Designing a minibinder against a TIGR02450 family Trp-rich protein from Pseudomonadota

Target sequence: MPTHRLNPNKLLMSKWTSTSPQQKEKHFLVTQLIRNEADMVVDCIIEAVINRNQYQLPWQNLTSATDWQQGWK

Starting binder sequence: SPPANPNYYGSNVKDLSPEERRAYRRMLRELRRQARARLRRLRRALAAAGGKSPEIREKIEMLEYRLRQILADEEALAQ

A model of the two together, with the target as the first chain:
């Protein structure tokens, strides 16, 4: 399985492209990181550029190169 | 300090559709307002701590970097 190697502490404001866009939601921005009590990132909030819809995902979902490309393409 | 993964922050605003660029411009205005308001609060908190809080100082530095990213994208959209 192709994967991105990511540091979750550095995902804030990163740009992403969905490989299977729905509802014109192709381009995303990571706008928030969610951390646990041990100060470890567990989730991120991504926001679709077109409509500002927000989704909370485990940060590891962005490691899937099948589902995500880094940057806006 | 700047994030270590520069590909996350590359300027790709010209790859957005015209509709997306307009929406992103609005998003950036909101993010800028929020960042500036939080930065004002953090600077006041640092002053109240006598300038001696590494935790607050780090939050300020990260927010200043984030604000530079926002402003760079706003400039790119204007070109």
């Amino acid at each position: 399985m192709p994967t991105h190697r990511l540091n979750p502490n550095k995902l804030l404001m990163s740009k992403w492209t969905s490989t299977s866009p729905q509802q014109k939601e192709k381009h995303f921005l990571v706008t928030q990181l969610i951390r646990n009590e041990a100060d470890m990132v567990v989730d991120c909030i991504i926001e679709a550029v077109i409509n500002r819809n927000q989704y909370q995902l485990p940060w590891q979902n962005l490691t899937s190169a099948t589902d995500w490309q880094q940057g806006w393409k | 300090s700047p994030p270590a993964n520069p590909n996350y922050y590359g300027s790709n605003v010209k790859d957005l559709s015209p509709e997306e660029r307009r929406a992103y411009r609005r998003m950036l205005r909101e993010l800028r307002r929020q960042a500036r308001a939080r930065l004002r609060r953090l600077r006041r908190a640092l002053a109240a701590a006598g300038g001696k809080s590494p935790e607050i100082r780090e939050k300020i530095e990260m927010l200043e970097y984030r604000l530079r990213q926002i402003l760079a994208d706003e400039e790119a959209l204007a070109q």

Every structure and outcome here is a computed prediction, and none has been confirmed by experiment.

Does N12Q in the binder's first loop raise, lower or preserve predicted binding? It preserves it, so the starting sequence remains the working design. Both amides rest against target W72 and hydrogen-bond to its backbone. The longer glutamine also reaches target G71, to no evident benefit.

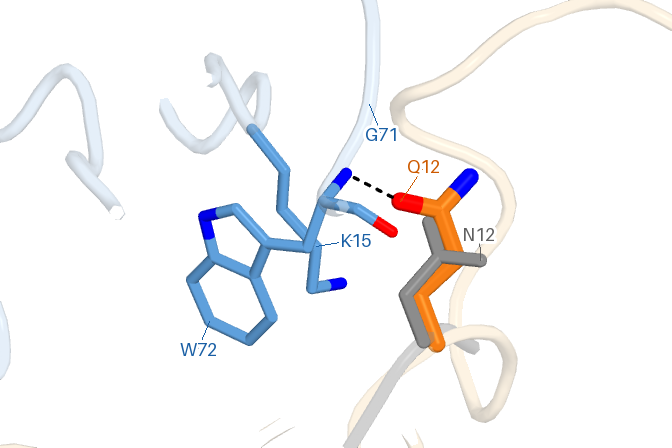
N12Q near target K15, G71 and W72, with the old side chain gray, the new one orange and target residues blue. Only one of the repeated predictions is pictured each time, with dashes for its possible hydrogen bonds; the discussion ignores those that don't recur across predictions.

Does Y24F/L31I/D73R compromise predicted binding? Yes, severely, and no reliable complex emerges. In the working design, Y24 lies against target V49 and W72, L31 touches target M13, and D73 forms a salt bridge with target K15. Arginine facing that lysine might repel it, but this round cannot separate the three substitutions.

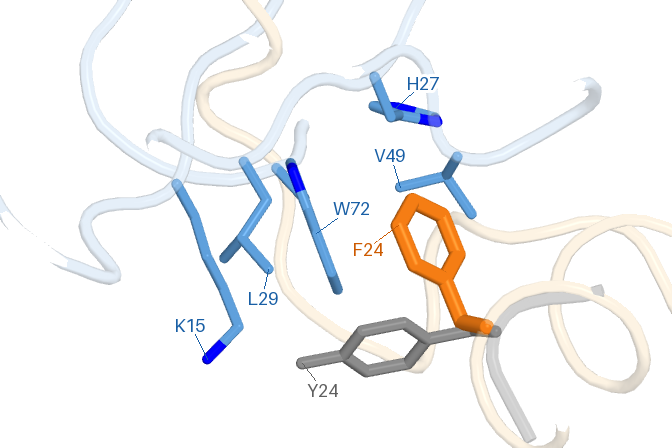
Y24F laid onto the earlier pose, near target K15, H27, L29, V49 and W72.

Is P2N expected to let the binder engage the target more strongly? No, about as strongly. Neither residue at this position near the binder's N-terminus keeps a contact with the target.

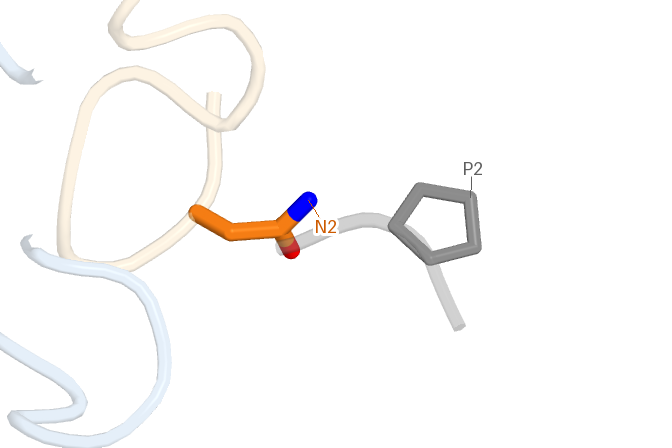
P2N with the old binder laid onto the new pose and no target residue close enough to draw.

What does L16R do to predicted binding? It lowers it sharply. This loop leucine nestles against target H27, V49 and W72, whereas arginine keeps only H27. The binder shifts, and its E20 stops packing against H27. A charged side chain probably suits this largely nonpolar patch poorly.

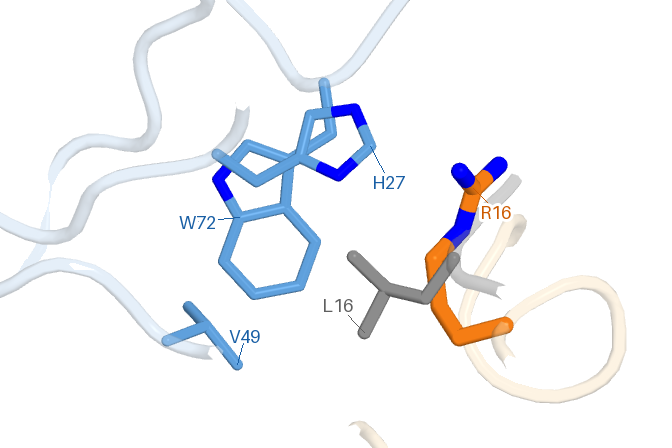
L16R beside target H27, V49 and W72.

Does E30D/M62R/Q69H weaken binding in the model? It doesn't; it strengthens it, and this becomes the working design. In helix 1, D30 retains glutamate's salt bridge to target R52. In helix 2, two previously unengaged positions join the interface as the binder shifts: H69 meets target M13, and R62 pairs with target D39 while lying against R35 despite their like charges. These additions may explain the gain, though no substitution can be credited individually.

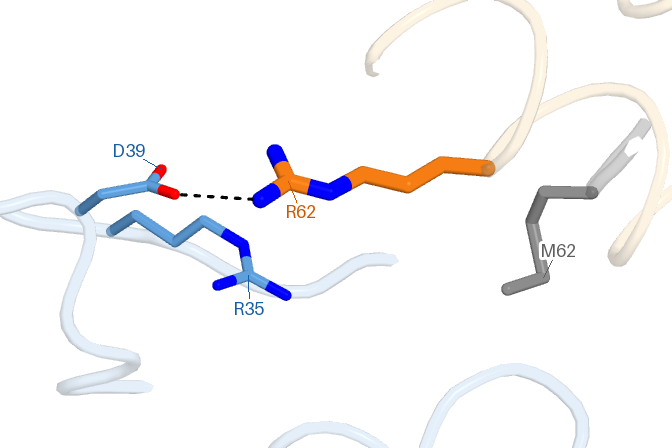
M62R beside target R35 and D39.

Will L16I give a stronger predicted grip? No, about the same, and leucine stays. Isoleucine holds target H27 and W72 but loses V49, while binder D15 and E20 lose contact with W72 and V49 respectively. Keeping a similarly sized aliphatic group seems to matter more than keeping every contact.

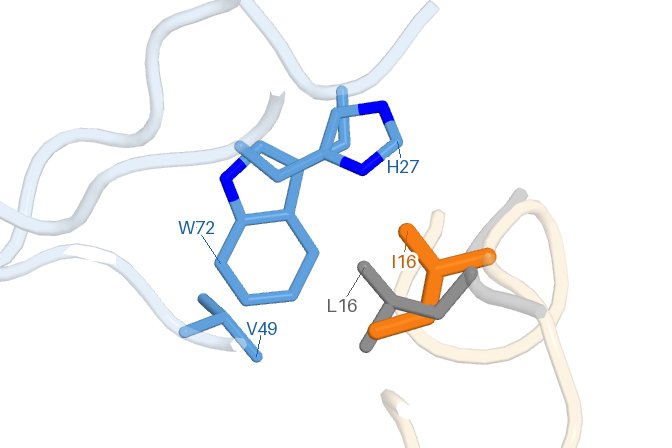
L16I beside target H27, V49 and W72.

Does Y24F alone raise, lower or preserve modelled binding? It preserves it, and tyrosine is kept. This helix 1 residue now touches target L29, V49 and W72, and phenylalanine retains the latter two. The hydroxyl appears dispensable, which points toward L31I or D73R in the earlier collapse, although the surrounding design has since changed.

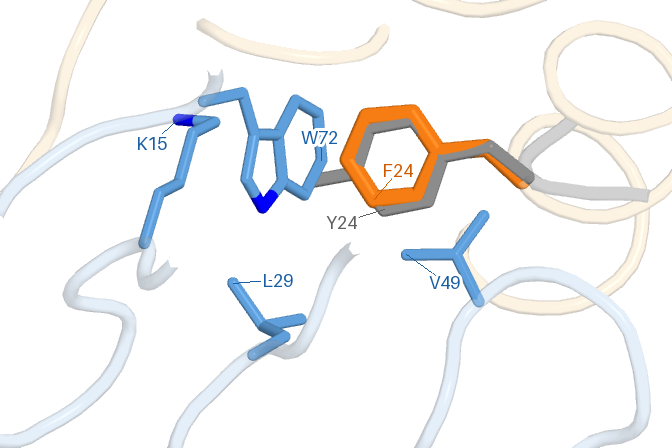
Y24F beside target K15, L29, V49 and W72.

Is R26Y predicted to compromise binding? No, binding is intact but no better. Arginine and tyrosine alike only graze target R52 from helix 1, so the substitution is left behind.

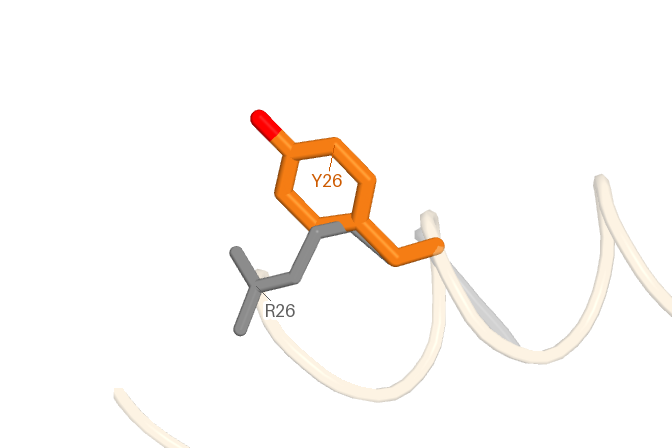
R26Y, with no target residue close enough to draw.

Should we expect E58M to tighten binding? No, the prediction hardly moves, and glutamate stays. Methionine removes a negative charge in helix 2 near target D39, but then only brushes that residue. Any repulsion there was probably minor.

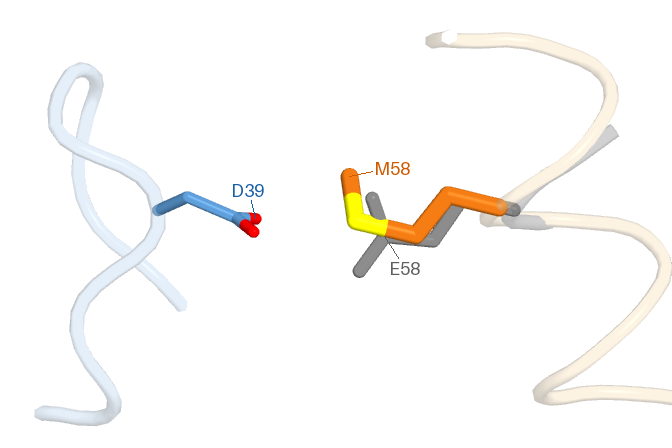
E58M near target D39.

Which way does N7R/L16F/H69K move predicted binding? Steeply down. Binder position 7 loses its faint touch on target S14, F16 keeps target H27 and W72 without V49, and K69 gives up histidine's contact with target M13. Isoleucine also lost V49 at little cost, so that alone is an unlikely explanation. Phenylalanine's bulk or the added positive charges could contribute.

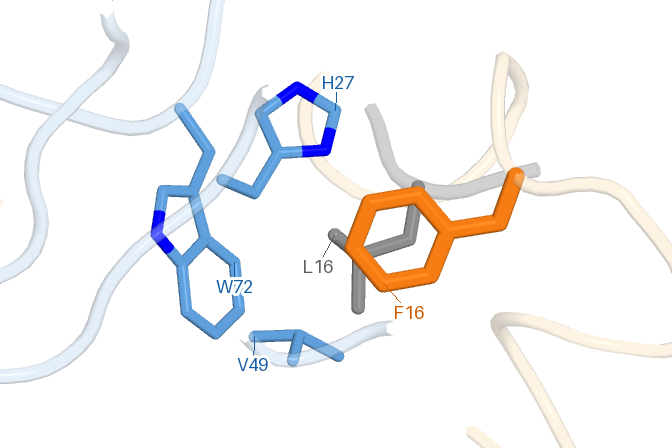
L16F beside target H27, V49 and W72.

Does Y24R harm predicted binding? Yes, badly, leaving the model unable to place the binder with confidence. The tyrosine ring covers target L29, V49 and W72. Arginine would bring a positive charge to that hydrophobic surface, close to target K15, which is a likely mismatch.

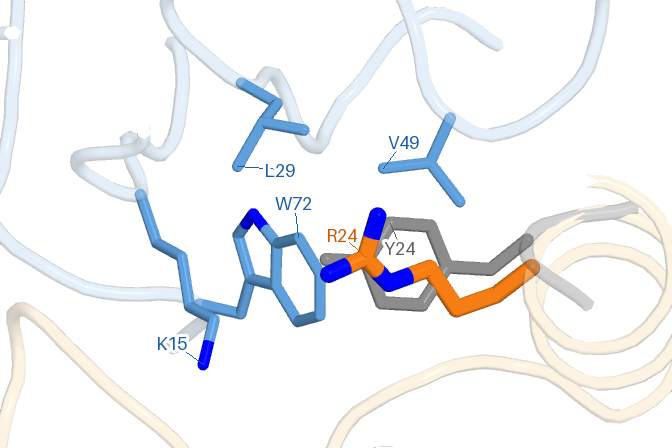
Y24R near target K15, L29, V49 and W72.

Will E19S strengthen the computed interaction? No, it stays about level, and the working design stands. Glutamate in helix 1 leans on target I50, which the shorter serine scarcely reaches. That contact seems to contribute little.

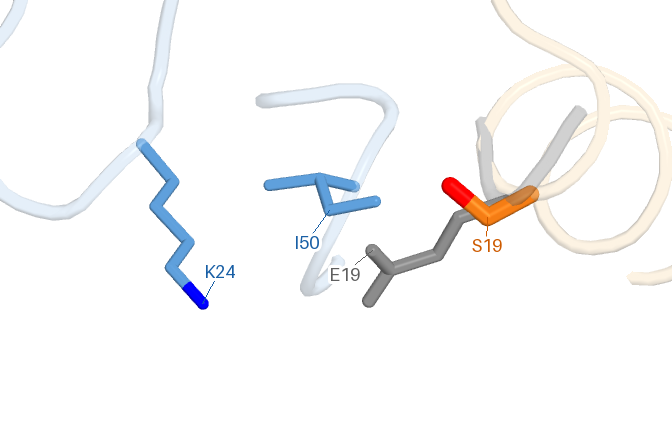
E19S near target K24 and I50.

Does Y24K raise, lower or preserve predicted binding? It lowers it greatly, again with no dependable pose. Like arginine, lysine has a long carbon chain and a charged tip, and it apparently cannot replace a ring against target L29, V49 and W72.

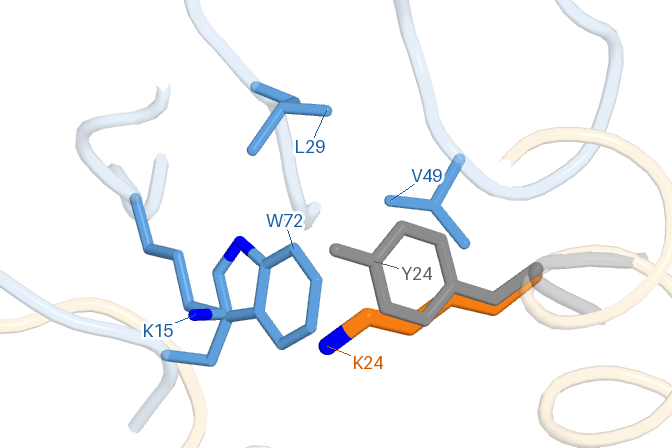
Y24K laid onto the earlier pose, near target K15, L29, V49 and W72.

Is binding compromised by N5D/Y24L/R62Q? Yes, it is predicted to weaken. Binder position 5 stays clear of the target, L24 retains only W72 of tyrosine's three partners, and Q62 loses both the salt bridge to target D39 and the contact with R35. Either the reduced hydrophobic coverage or the missing charge pair could be responsible.

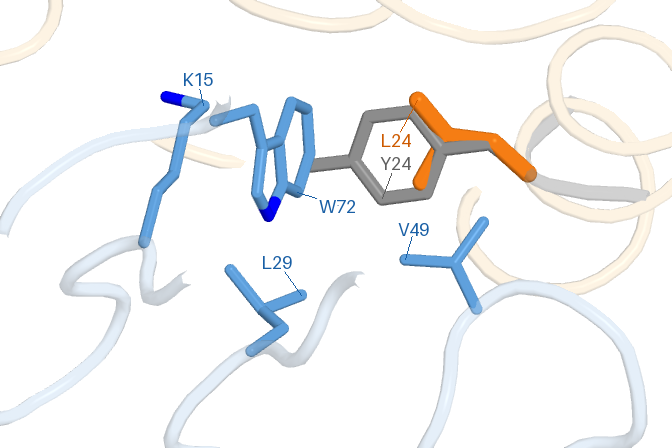
Y24L beside target K15, L29, V49 and W72.

Will L16N let the binder hold on more firmly? No, less firmly, the model predicts. Asparagine hydrogen-bonds to target H27 but abandons V49 and W72, and binder A23 comes away from target I50. The polar bond evidently fails to repay the lost hydrophobic packing.

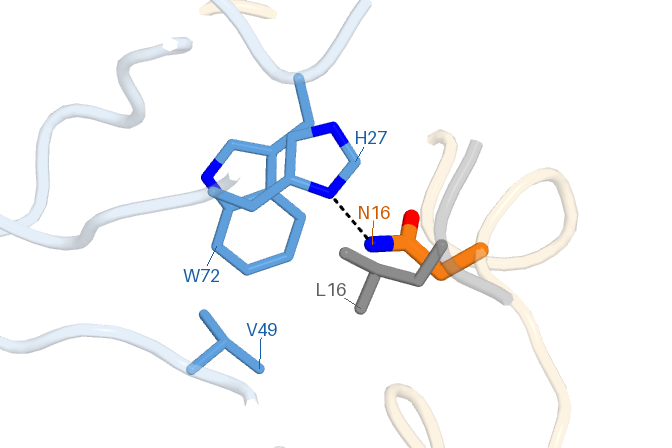
L16N beside target H27, V49 and W72.

How does predicted binding respond to N12D/I70T/D73N? It holds steady, and the set is not adopted. D12 still touches target W72 but loses the backbone hydrogen bond and its contact with target K15. T70 only skims target M13, where isoleucine packed, and N73 turns the salt bridge with K15 into a hydrogen bond. These contacts look adjustable, though a new one between binder D15 and target K73 might offset some loss.

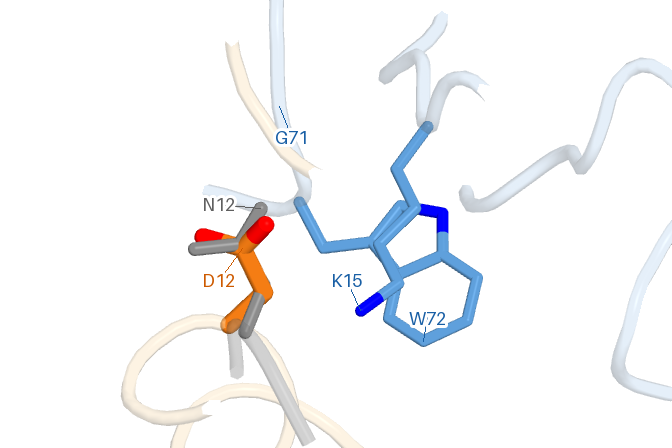
N12D near target K15, G71 and W72.

Does G10P/E20K/L31A undermine modelled binding? Yes, drastically, and no credible complex is found. In the working design, G10 has no lasting contact and L31 lightly touches target L29 and T31, while E20 hydrogen-bonds to target H27 and packs against H27, V49 and I50. Reversing that charge is one suspect, but proline could also distort the loop, and alanine could loosen the binder's own packing.

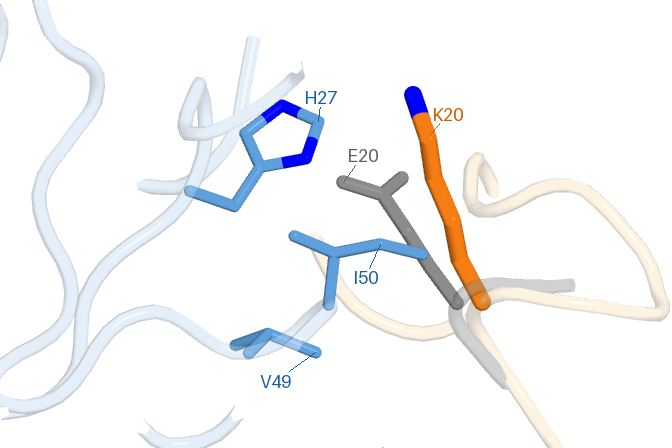
E20K laid onto the earlier pose, near target H27, V49 and I50.

Is N12T predicted to bind more strongly? No, about equally, so asparagine stays. Threonine makes only glancing contact with target K15 and W72 and lacks the hydrogen bond to the W72 backbone. As with aspartate, that bond appears optional.

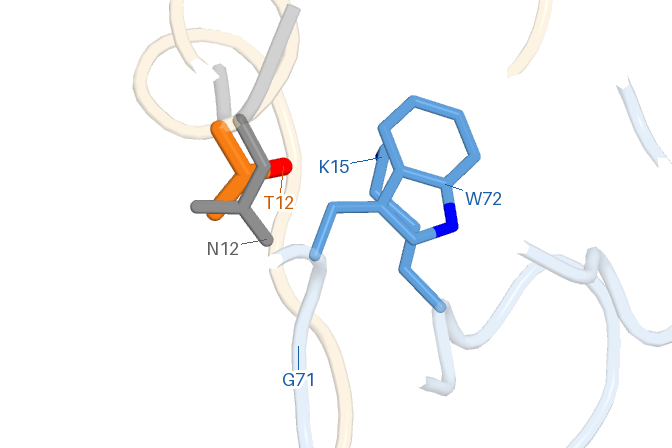
N12T near target K15, G71 and W72.

Does R66Q raise, lower or preserve predicted binding? It raises it, and the substitution joins the working design. From helix 2, glutamine packs against target L12 and M13 and hydrogen-bonds to the backbone of target T31, just as arginine did, so these contacts do not explain the gain. Elsewhere, binder Y9 picks up target M13 and hydrogen bonds with target K10 and K15, suggesting that the loop seats better.

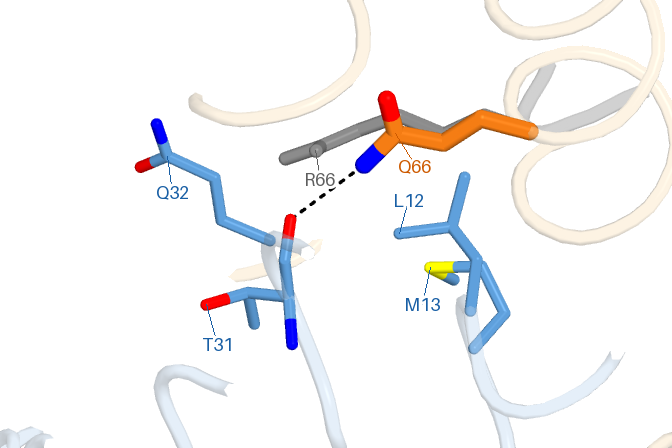
R66Q beside target L12, M13, T31 and Q32.

The best design overall carries E30D/M62R/R66Q/Q69H. It is predicted to bind far better than the start, with a confidently modelled interface.

Final binder sequence: SPPANPNYYGSNVKDLSPEERRAYRRMLRDLRRQARARLRRLRRALAAAGGKSPEIREKIERLEYQLRHILADEEALAQ

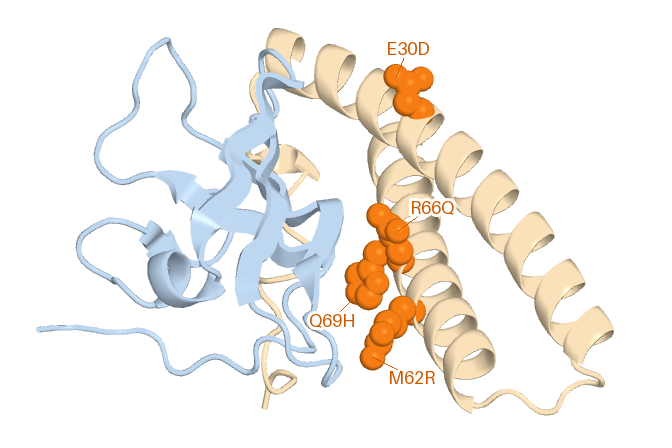
The whole final complex, with the target pale blue, the binder pale orange and side chains that differ from the start as orange spheres.

Above all, the predictions favor hydrophobic cover for the target surface formed by H27, L29, V49 and W72. That means leucine or isoleucine at binder position 16 and an aromatic ring, tyrosine or phenylalanine, at 24. They disfavor arginine or asparagine at 16 and either arginine or lysine at 24. Binder E20 adjoins this patch and bonds to target H27, though it was never changed alone.

Around that center, the favored design places Y8 and Y9 along target residues 13 to 15, and Q66, H69 and I70 against target M13, with neutral glutamine preferred to arginine at 66. It also pairs opposite charges: binder D30 with target R52, R62 with D39, and D73 with K15. Asparagine seems acceptable at 73, while positive charges at 20, 69 and 73 deserve caution, having appeared only in combinations predicted to bind far worse. Binder positions 2, 12, 19, 26 and 58 tolerate the substitutions tried, with no predicted gain.